A binder that covers a mixed surface of helix, strand and loop has to shield nonpolar side chains from water without leaving polar groups buried and unpaired. That was the problem posed by this target, a putative short chain dehydrogenase from Enterobacterales, of which the sequence below may be a single domain.

Target: MHYQPKQDLLNDRIILVTGASDGIGREAAMTYARYGATVILLGRNEEKLHQVASHINEETGRQPQWFILDLLTCTSENCQQLAQRIAVNYPRLDGVFA

Starting minibinder, 66 residues: HNLTPEELRQINYDIGDEIIRRVITRKAKELGLSEEEKQRILSSALKSFYKMRNMLYDFITGLMNQ

Predicted starting complex, target first:
């Protein structure tokens, strides 16, 4: 049976999407948001991230936060700062797409 | 709707798997790849997704809990 997610399947879930500026990451961000998830966008291109956030807002009425960072190449310090910023704004992380 | 943590994790995997399959299939069609080439790329991408997702999830949540 093909999995066909309901609109609120991931309601109240918090998913971090890396590489969210374009490609597979952007598609993932849009898809998770359509399932009701709160998405956090991560990528290197601020303008593209803002565009993805705007598209999600248009479809769902909720604008995700985005951060400029590449987790695969970031320093230990930058990764620590990102984790802190996420922890301040969100109670937990329910999933990651990379 | 009430989901257990295990059910949520599995649904998250299924959604990621579906996204990867859809994007790779579209790209393979655009590039004119053979079915064999497409399946090889897809298999590699899915393997990387499952491994990298687990690694990054554990890493980030560990840092958040420091």
């Amino acid at each position: 049976m093909h999995y066909q997610p309901k609109q609120d399947l991931l309601n109240d879930r918090i998913i971090l999407v890396t590489g969210a500026s374009d490609g597979i990451g952007r598609e993932a961000a849009m898809t998770y948001a359509r399932y009701g998830a709160t998405v956090i966008l991560l990528g290197r291109n601020e303008e593209k991230l803002h565009q993805v956030a705007s598209h999600i807002n248009e479809e769902t009425g909720r604008q995700p936060q985005w951060f400029i960072l590449d987790l695969l190449t970031c320093t230990s310090e930058n990764c620590q700062q990102l984790a802190q910023r996420i922890a301040v704004n969100y109670p937990r992380l329910d999933g990651v797409f990379a | 709707h009430n989901l257990t943590p295990e059910e949520l994790r599995q649904i998250n995997y299924d959604i990621g798997d579906e996204i990867i399959r859809r994007v790779i299939t579209r790209k393979a069609k655009e590039l004119g790849l053979s079915e064999e080439e497409k399946q090889r790329i897809l298999s590699s991408a899915l393997k990387s997704f499952y491994k990298m997702r687990n690694m990054l999830y554990d890493f980030i949540t560990g840092l958040m809990n420091q």

Nothing was measured experimentally; the structures and the effects on binding were all computed predictions. Each design was made from, and compared with, the best one so far, called the working design.

## Design 1: I19->Y

The edit I19->Y, in the binder's first helix, came out behind the starting design in the prediction. It exchanged a branched aliphatic side chain for a larger aromatic one. Neither binder could be placed reliably on the target, so contacts offered no explanation, and the edit was dropped.

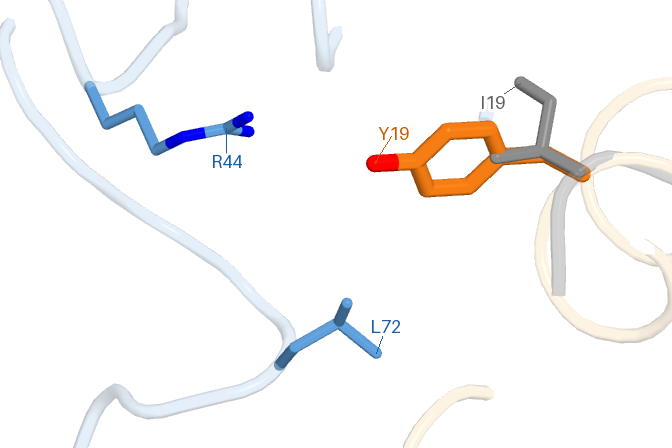
I19->Y near target R44 and L72, with the old binder laid onto the new pose, the old side chain gray, the new one orange and target residues blue. Only one of the repeated predictions is pictured each time, with dashes for its possible hydrogen bonds; the text counts only contacts that most of the models share.

## Design 2: L56->Y

In the second helix, L56->Y scored below the start. Tyrosine added a ring and a hydroxyl, but with the binding geometry uncertain before and after, the loss could not be traced to any interaction. Leucine stayed.

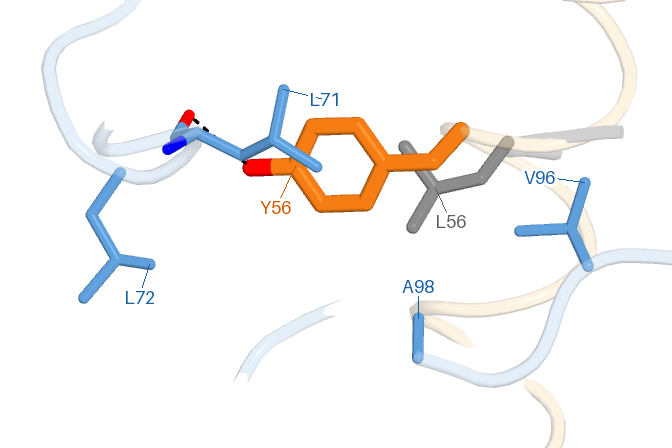
L56->Y with target L71, L72, V96 and A98.

## Design 3: I15->P

The calculation disfavored I15->P, in the first helix. Again the binder had no dependable placement. Proline lacks the amide hydrogen that a helix uses for backbone hydrogen bonding, so a disturbed helix was a plausible cause. The start remained the working design.

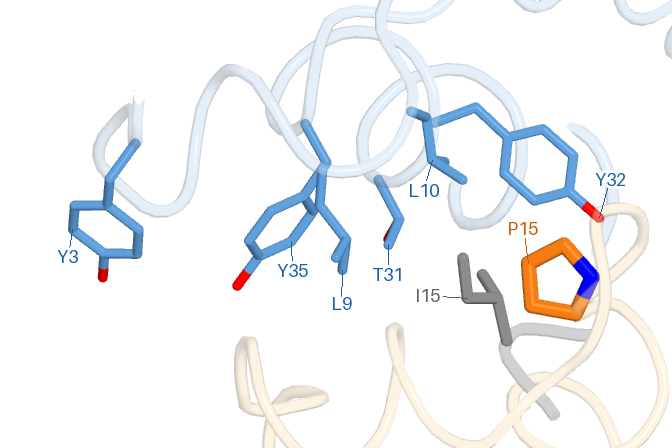
I15->P with target L9, L10, T31, Y32 and Y35.

## Design 4: L8->V and R53->S

Together, L8->V in the first helix and R53->S in the second came out far ahead in the prediction. The binder now took a defined position, with V8 against target R13 and S53 hydrogen bonded to the backbone of target V96 and A98.

A short hydroxyl side chain can pair with exposed backbone at close range, where a long, charged arginine might have kept the helix away. That was only an inference, since neither edit was tried alone. Both were carried into the new working design.

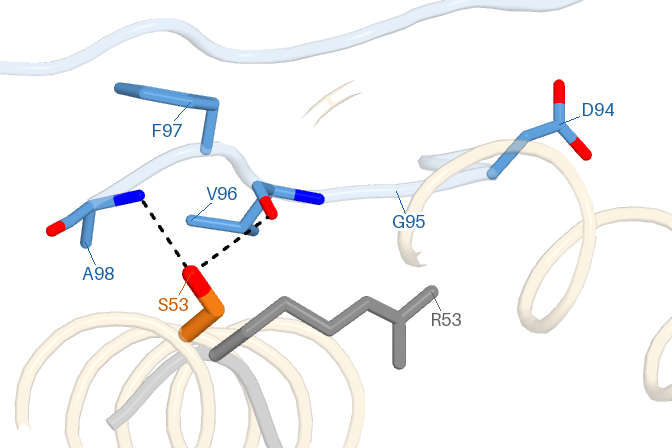
R53->S beside target D94 through A98.

## Design 5: I60->M

I60->M, in the second helix, scored level with the working design. Isoleucine had rested against target A83, I86 and L93, whereas methionine met L82 and A83, and binder T61 lost contact with target L93. This nonpolar patch seemed to accept either shape of hydrophobic side chain. Isoleucine was retained.

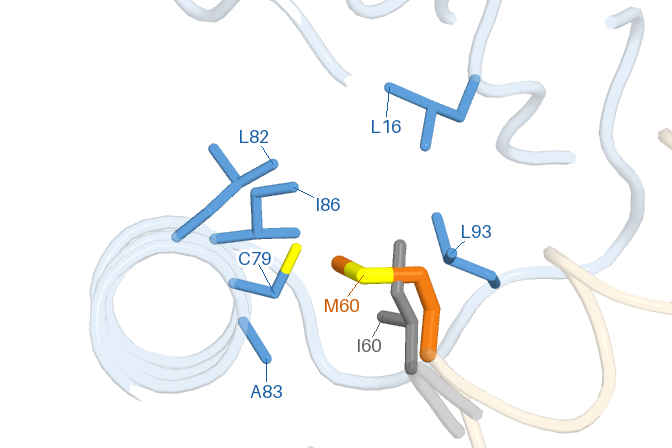
I60->M among target L82, A83, I86 and L93.

## Design 6: A45->R

A45->R, also in the second helix, was favored by the calculation. Alanine had made no lasting contact with the target, while arginine reached the backbone of target A98 and formed a hydrogen bond. Its length and hydrogen bond donors probably supplied what a methyl group could not. Although binder T61 lost its contact with target L93, this became the working design.

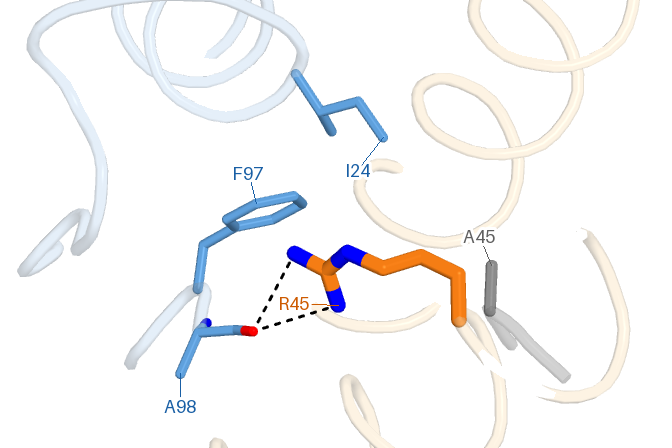
A45->R with target I24, F97 and A98.

## Design 7: L56->F

The prediction was essentially unchanged by L56->F. Leucine had lain against target V96; the ring instead touched target L71, L72 and A98. Farther along the helix, binder T61 and M64 gained contact with target L93, and M64 with A83, while binder I60 left target A83 and I86. The packing appeared to have been redistributed without net benefit, and the edit was not kept.

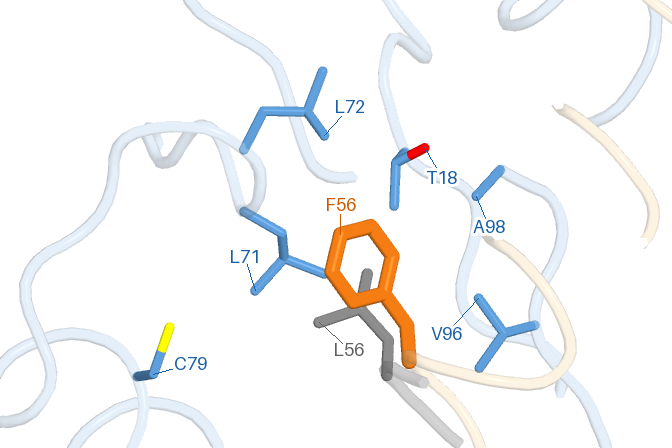
L56->F with target L71, L72, V96 and A98.

## Design 8: L56->P

At the same position, L56->P scored far below the working design and was discarded. Proline touched target L71 in place of V96. Binder I60 lost target I86, while binder I11 and T61 picked up target L10 and L93, respectively.

Phenylalanine had also given up V96, at no evident cost, so that loss was unlikely to be the whole explanation. More probably, proline distorted the helix that presented the neighboring interface residues.

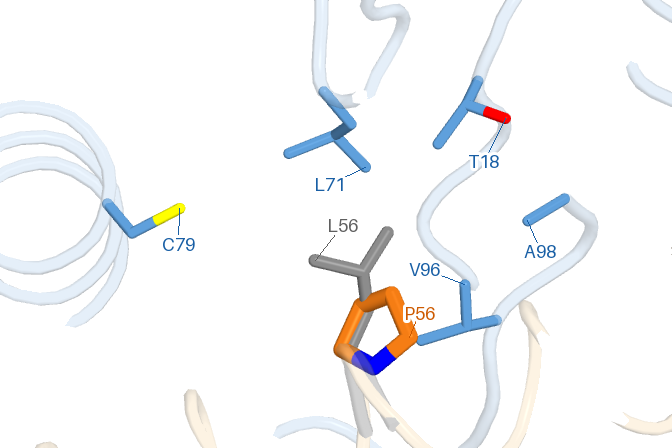
L56->P with target L71, C79 and V96.

## Design 9: H1->N and I19->Y

Combining H1->N, in the terminal loop, with I19->Y gave a near tie in the calculation. Histidine had only grazed target R13, and asparagine hydrogen bonded to it. Binder I19 had contacted target E27, A28 and T31, of which tyrosine kept only T31. The salt bridge to target E27 passed from binder R22 to R26, binder N12 shifted its packing from target Y32 to G95, and binder I11 met target L10.

A gain at one position may have offset a loss at the other, but the effects could not be separated. Neither edit went forward.

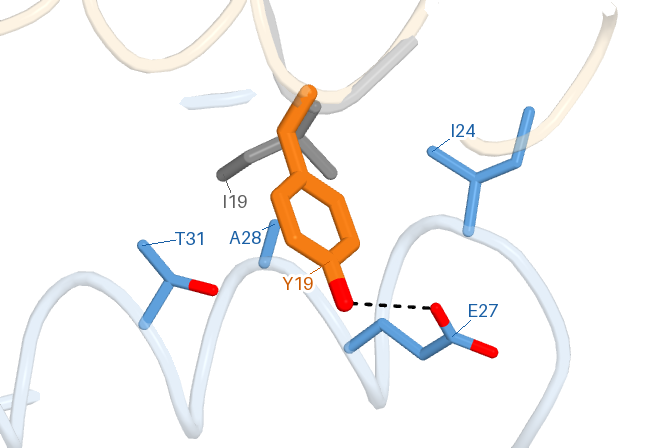
I19->Y facing target I24, E27, A28 and T31.

## Design 10: Y57->Q

Y57->Q, in the second helix, came out neither ahead nor behind. Tyrosine had covered target D94, G95 and V96. Glutamine still lay along G95 and V96 and hydrogen bonded to the backbone of D94, which perhaps compensated for the missing ring. The working design kept tyrosine.

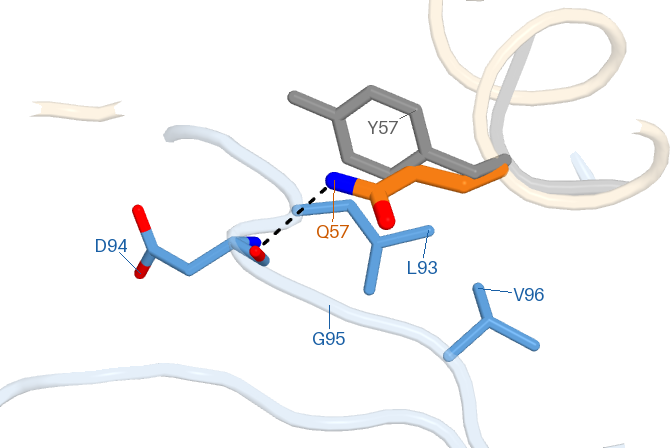
Y57->Q along target L93, D94, G95 and V96.

## Design 11: M52->E

The calculation was indifferent to M52->E, in the second helix. Methionine and glutamate each merely brushed target A98. A residue at the rim of an interface can keep its charge in water, which probably explained the tolerance. The edit was set aside.

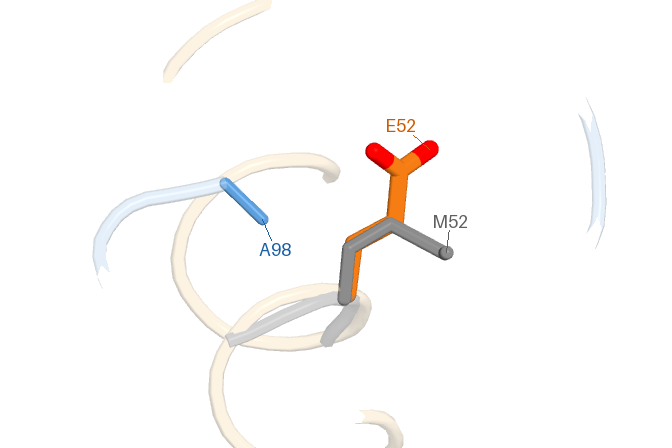
M52->E near target A98.

## Design 12: F59->Y

With F59->Y, late in the second helix, the design scored about as before. Either ring lay against target C79, suggesting that the added hydroxyl contributed little. Binder T61 and M64 gained target L93 and A83, respectively, and binder I60 lost target I86. Phenylalanine stayed.

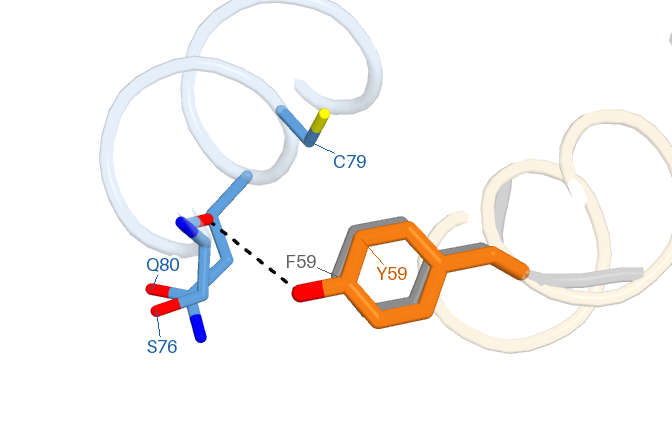
F59->Y with target S76, C79 and Q80.

## Design 13: I20->E

I20->E, in the first helix, fell behind in the prediction. Isoleucine had packed against the ring of target F97, whereas glutamate contacted target I24. The binder's own I24 lost its contact with that same target residue, and binder I60 parted from target I86.

Placing a carboxylate among nonpolar side chains probably cost hydration without providing a charged partner. New contacts from binder R22, T61 and M64 did not rescue the design, and it was dropped.

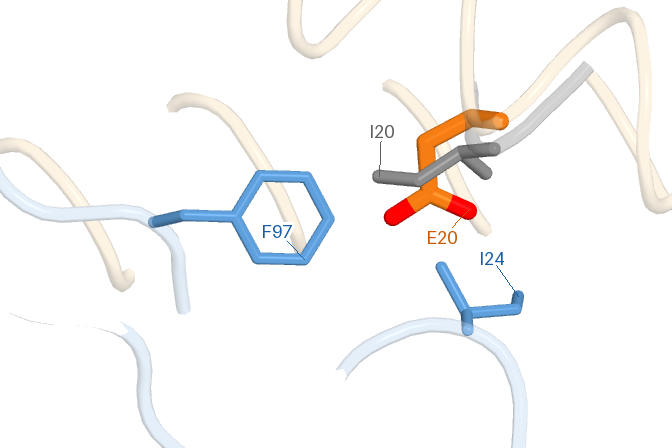
I20->E with target I24 and F97.

## Design 14: S53->L and Y57->K

The pair S53->L and Y57->K was strongly disfavored by the calculation. Leucine touched target V96 but could not replace serine's hydrogen bonds to the backbone of target V96 and A98. Lysine found no persistent partner where tyrosine had covered target D94 through V96. Binder I60 also lost target A83 and I86, and contacts shifted near the binder's amino terminus.

Losing backbone pairing and the adjacent packing together was the likely cause, though the share of each edit was unknown. Both were rejected.

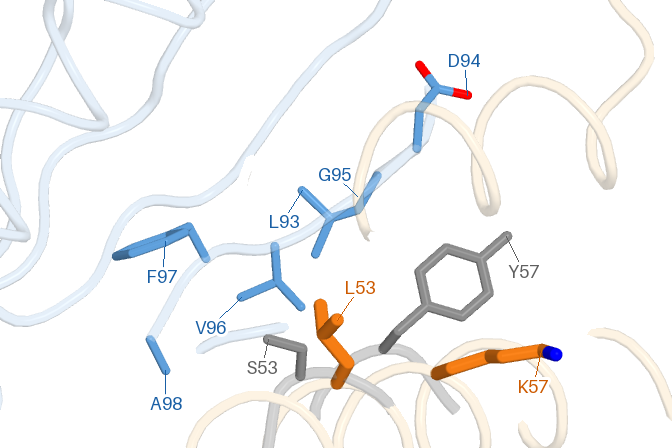
S53->L and Y57->K beside target L93 through A98.

## Design 15: I19->V

I19->V scored above the working design and replaced it. Valine, one carbon smaller, kept isoleucine's contacts with target E27, A28 and T31. Binder R22 gained a hydrogen bond to target T31, binder I11 reached target L10, and binder N12 moved its packing from target Y32 to G95.

A smaller side chain may have let the helices settle together more comfortably, consistent with the lack of improvement in either design carrying tyrosine here. The added contacts had each appeared in discarded designs too, so none explained the gain alone.

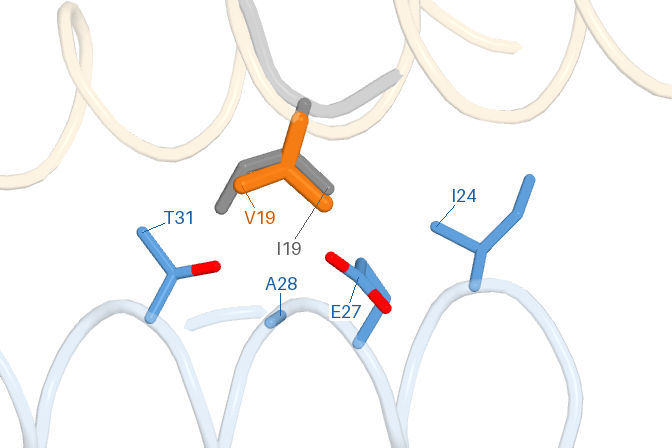
I19->V facing target I24, E27, A28 and T31.

## Design 16: I60->F

I60->F made no appreciable difference to the prediction. Phenylalanine preserved isoleucine's contacts with target L82, A83, I86 and L93 except for I86, and reached target L16. Meanwhile binder S53 and L56 lost packing against target V96, and binder T61 against target L93. The ring's extra reach seemed to be paid for by its neighbors, and the edit was not adopted.

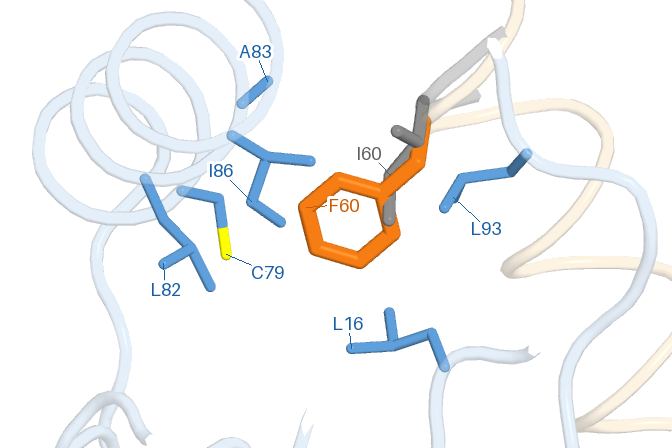
I60->F among target L16, L82, A83, I86 and L93.

## Design 17: E18->W

In the first helix, E18->W scored on a par with the working design. Glutamate had skimmed target Y35, and tryptophan made similarly slight contact with target T31, to which binder R22 lost its hydrogen bond. The large ring apparently found little to bury itself against, and glutamate remained.

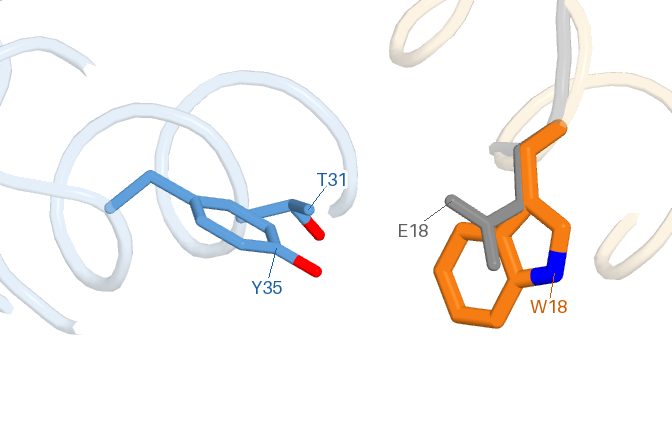
E18->W near target T31 and Y35.

## The resulting binder

Design 15 was the best overall. It carried L8->V, I19->V, A45->R and R53->S, came out far ahead of the start in the prediction, and had a confidently modelled interface.

Final sequence: HNLTPEEVRQINYDIGDEVIRRVITRKAKELGLSEEEKQRILSSRLKSFYKMSNMLYDFITGLMNQ

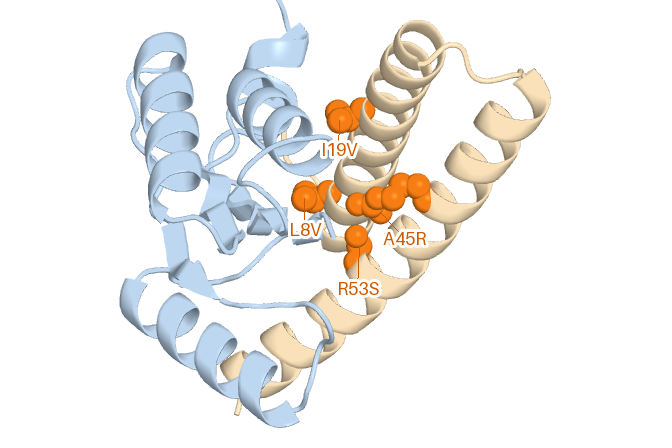
The whole final complex, with the target pale blue, the binder pale orange and the side chains that differ from the start as orange spheres.

On the binder's first helix, the predictions favored a largely nonpolar face: I15 against target Y32 and Y35, a compact valine at 19 against target E27, A28 and T31, and I20 on target F97. Polar contacts flanked these, from binder N12 to target Y32 and V96, and from binder R22 to target E27 and T31.

On the second helix, they favored side chains able to hydrogen bond to the target backbone at V96 and A98: a long arginine at 45 and a small serine at 53, although serine's benefit was seen only together with V8. Binder position 57 accepted tyrosine or glutamine along target D94 through V96. Hydrophobic binder residues at 56, 59, 60, 63 and 64 covered target V96 and the patch around C79, A83, I86 and L93, with no predicted gain from the larger side chains tried at 56, 59 and 60.

The calculations argued against proline within either helix, a negative charge at binder position 20, and the combination of leucine at 53 with lysine at 57. Tyrosine at 19 or 56 offered no advantage, nor did the edits at the peripheral positions 18 and 52.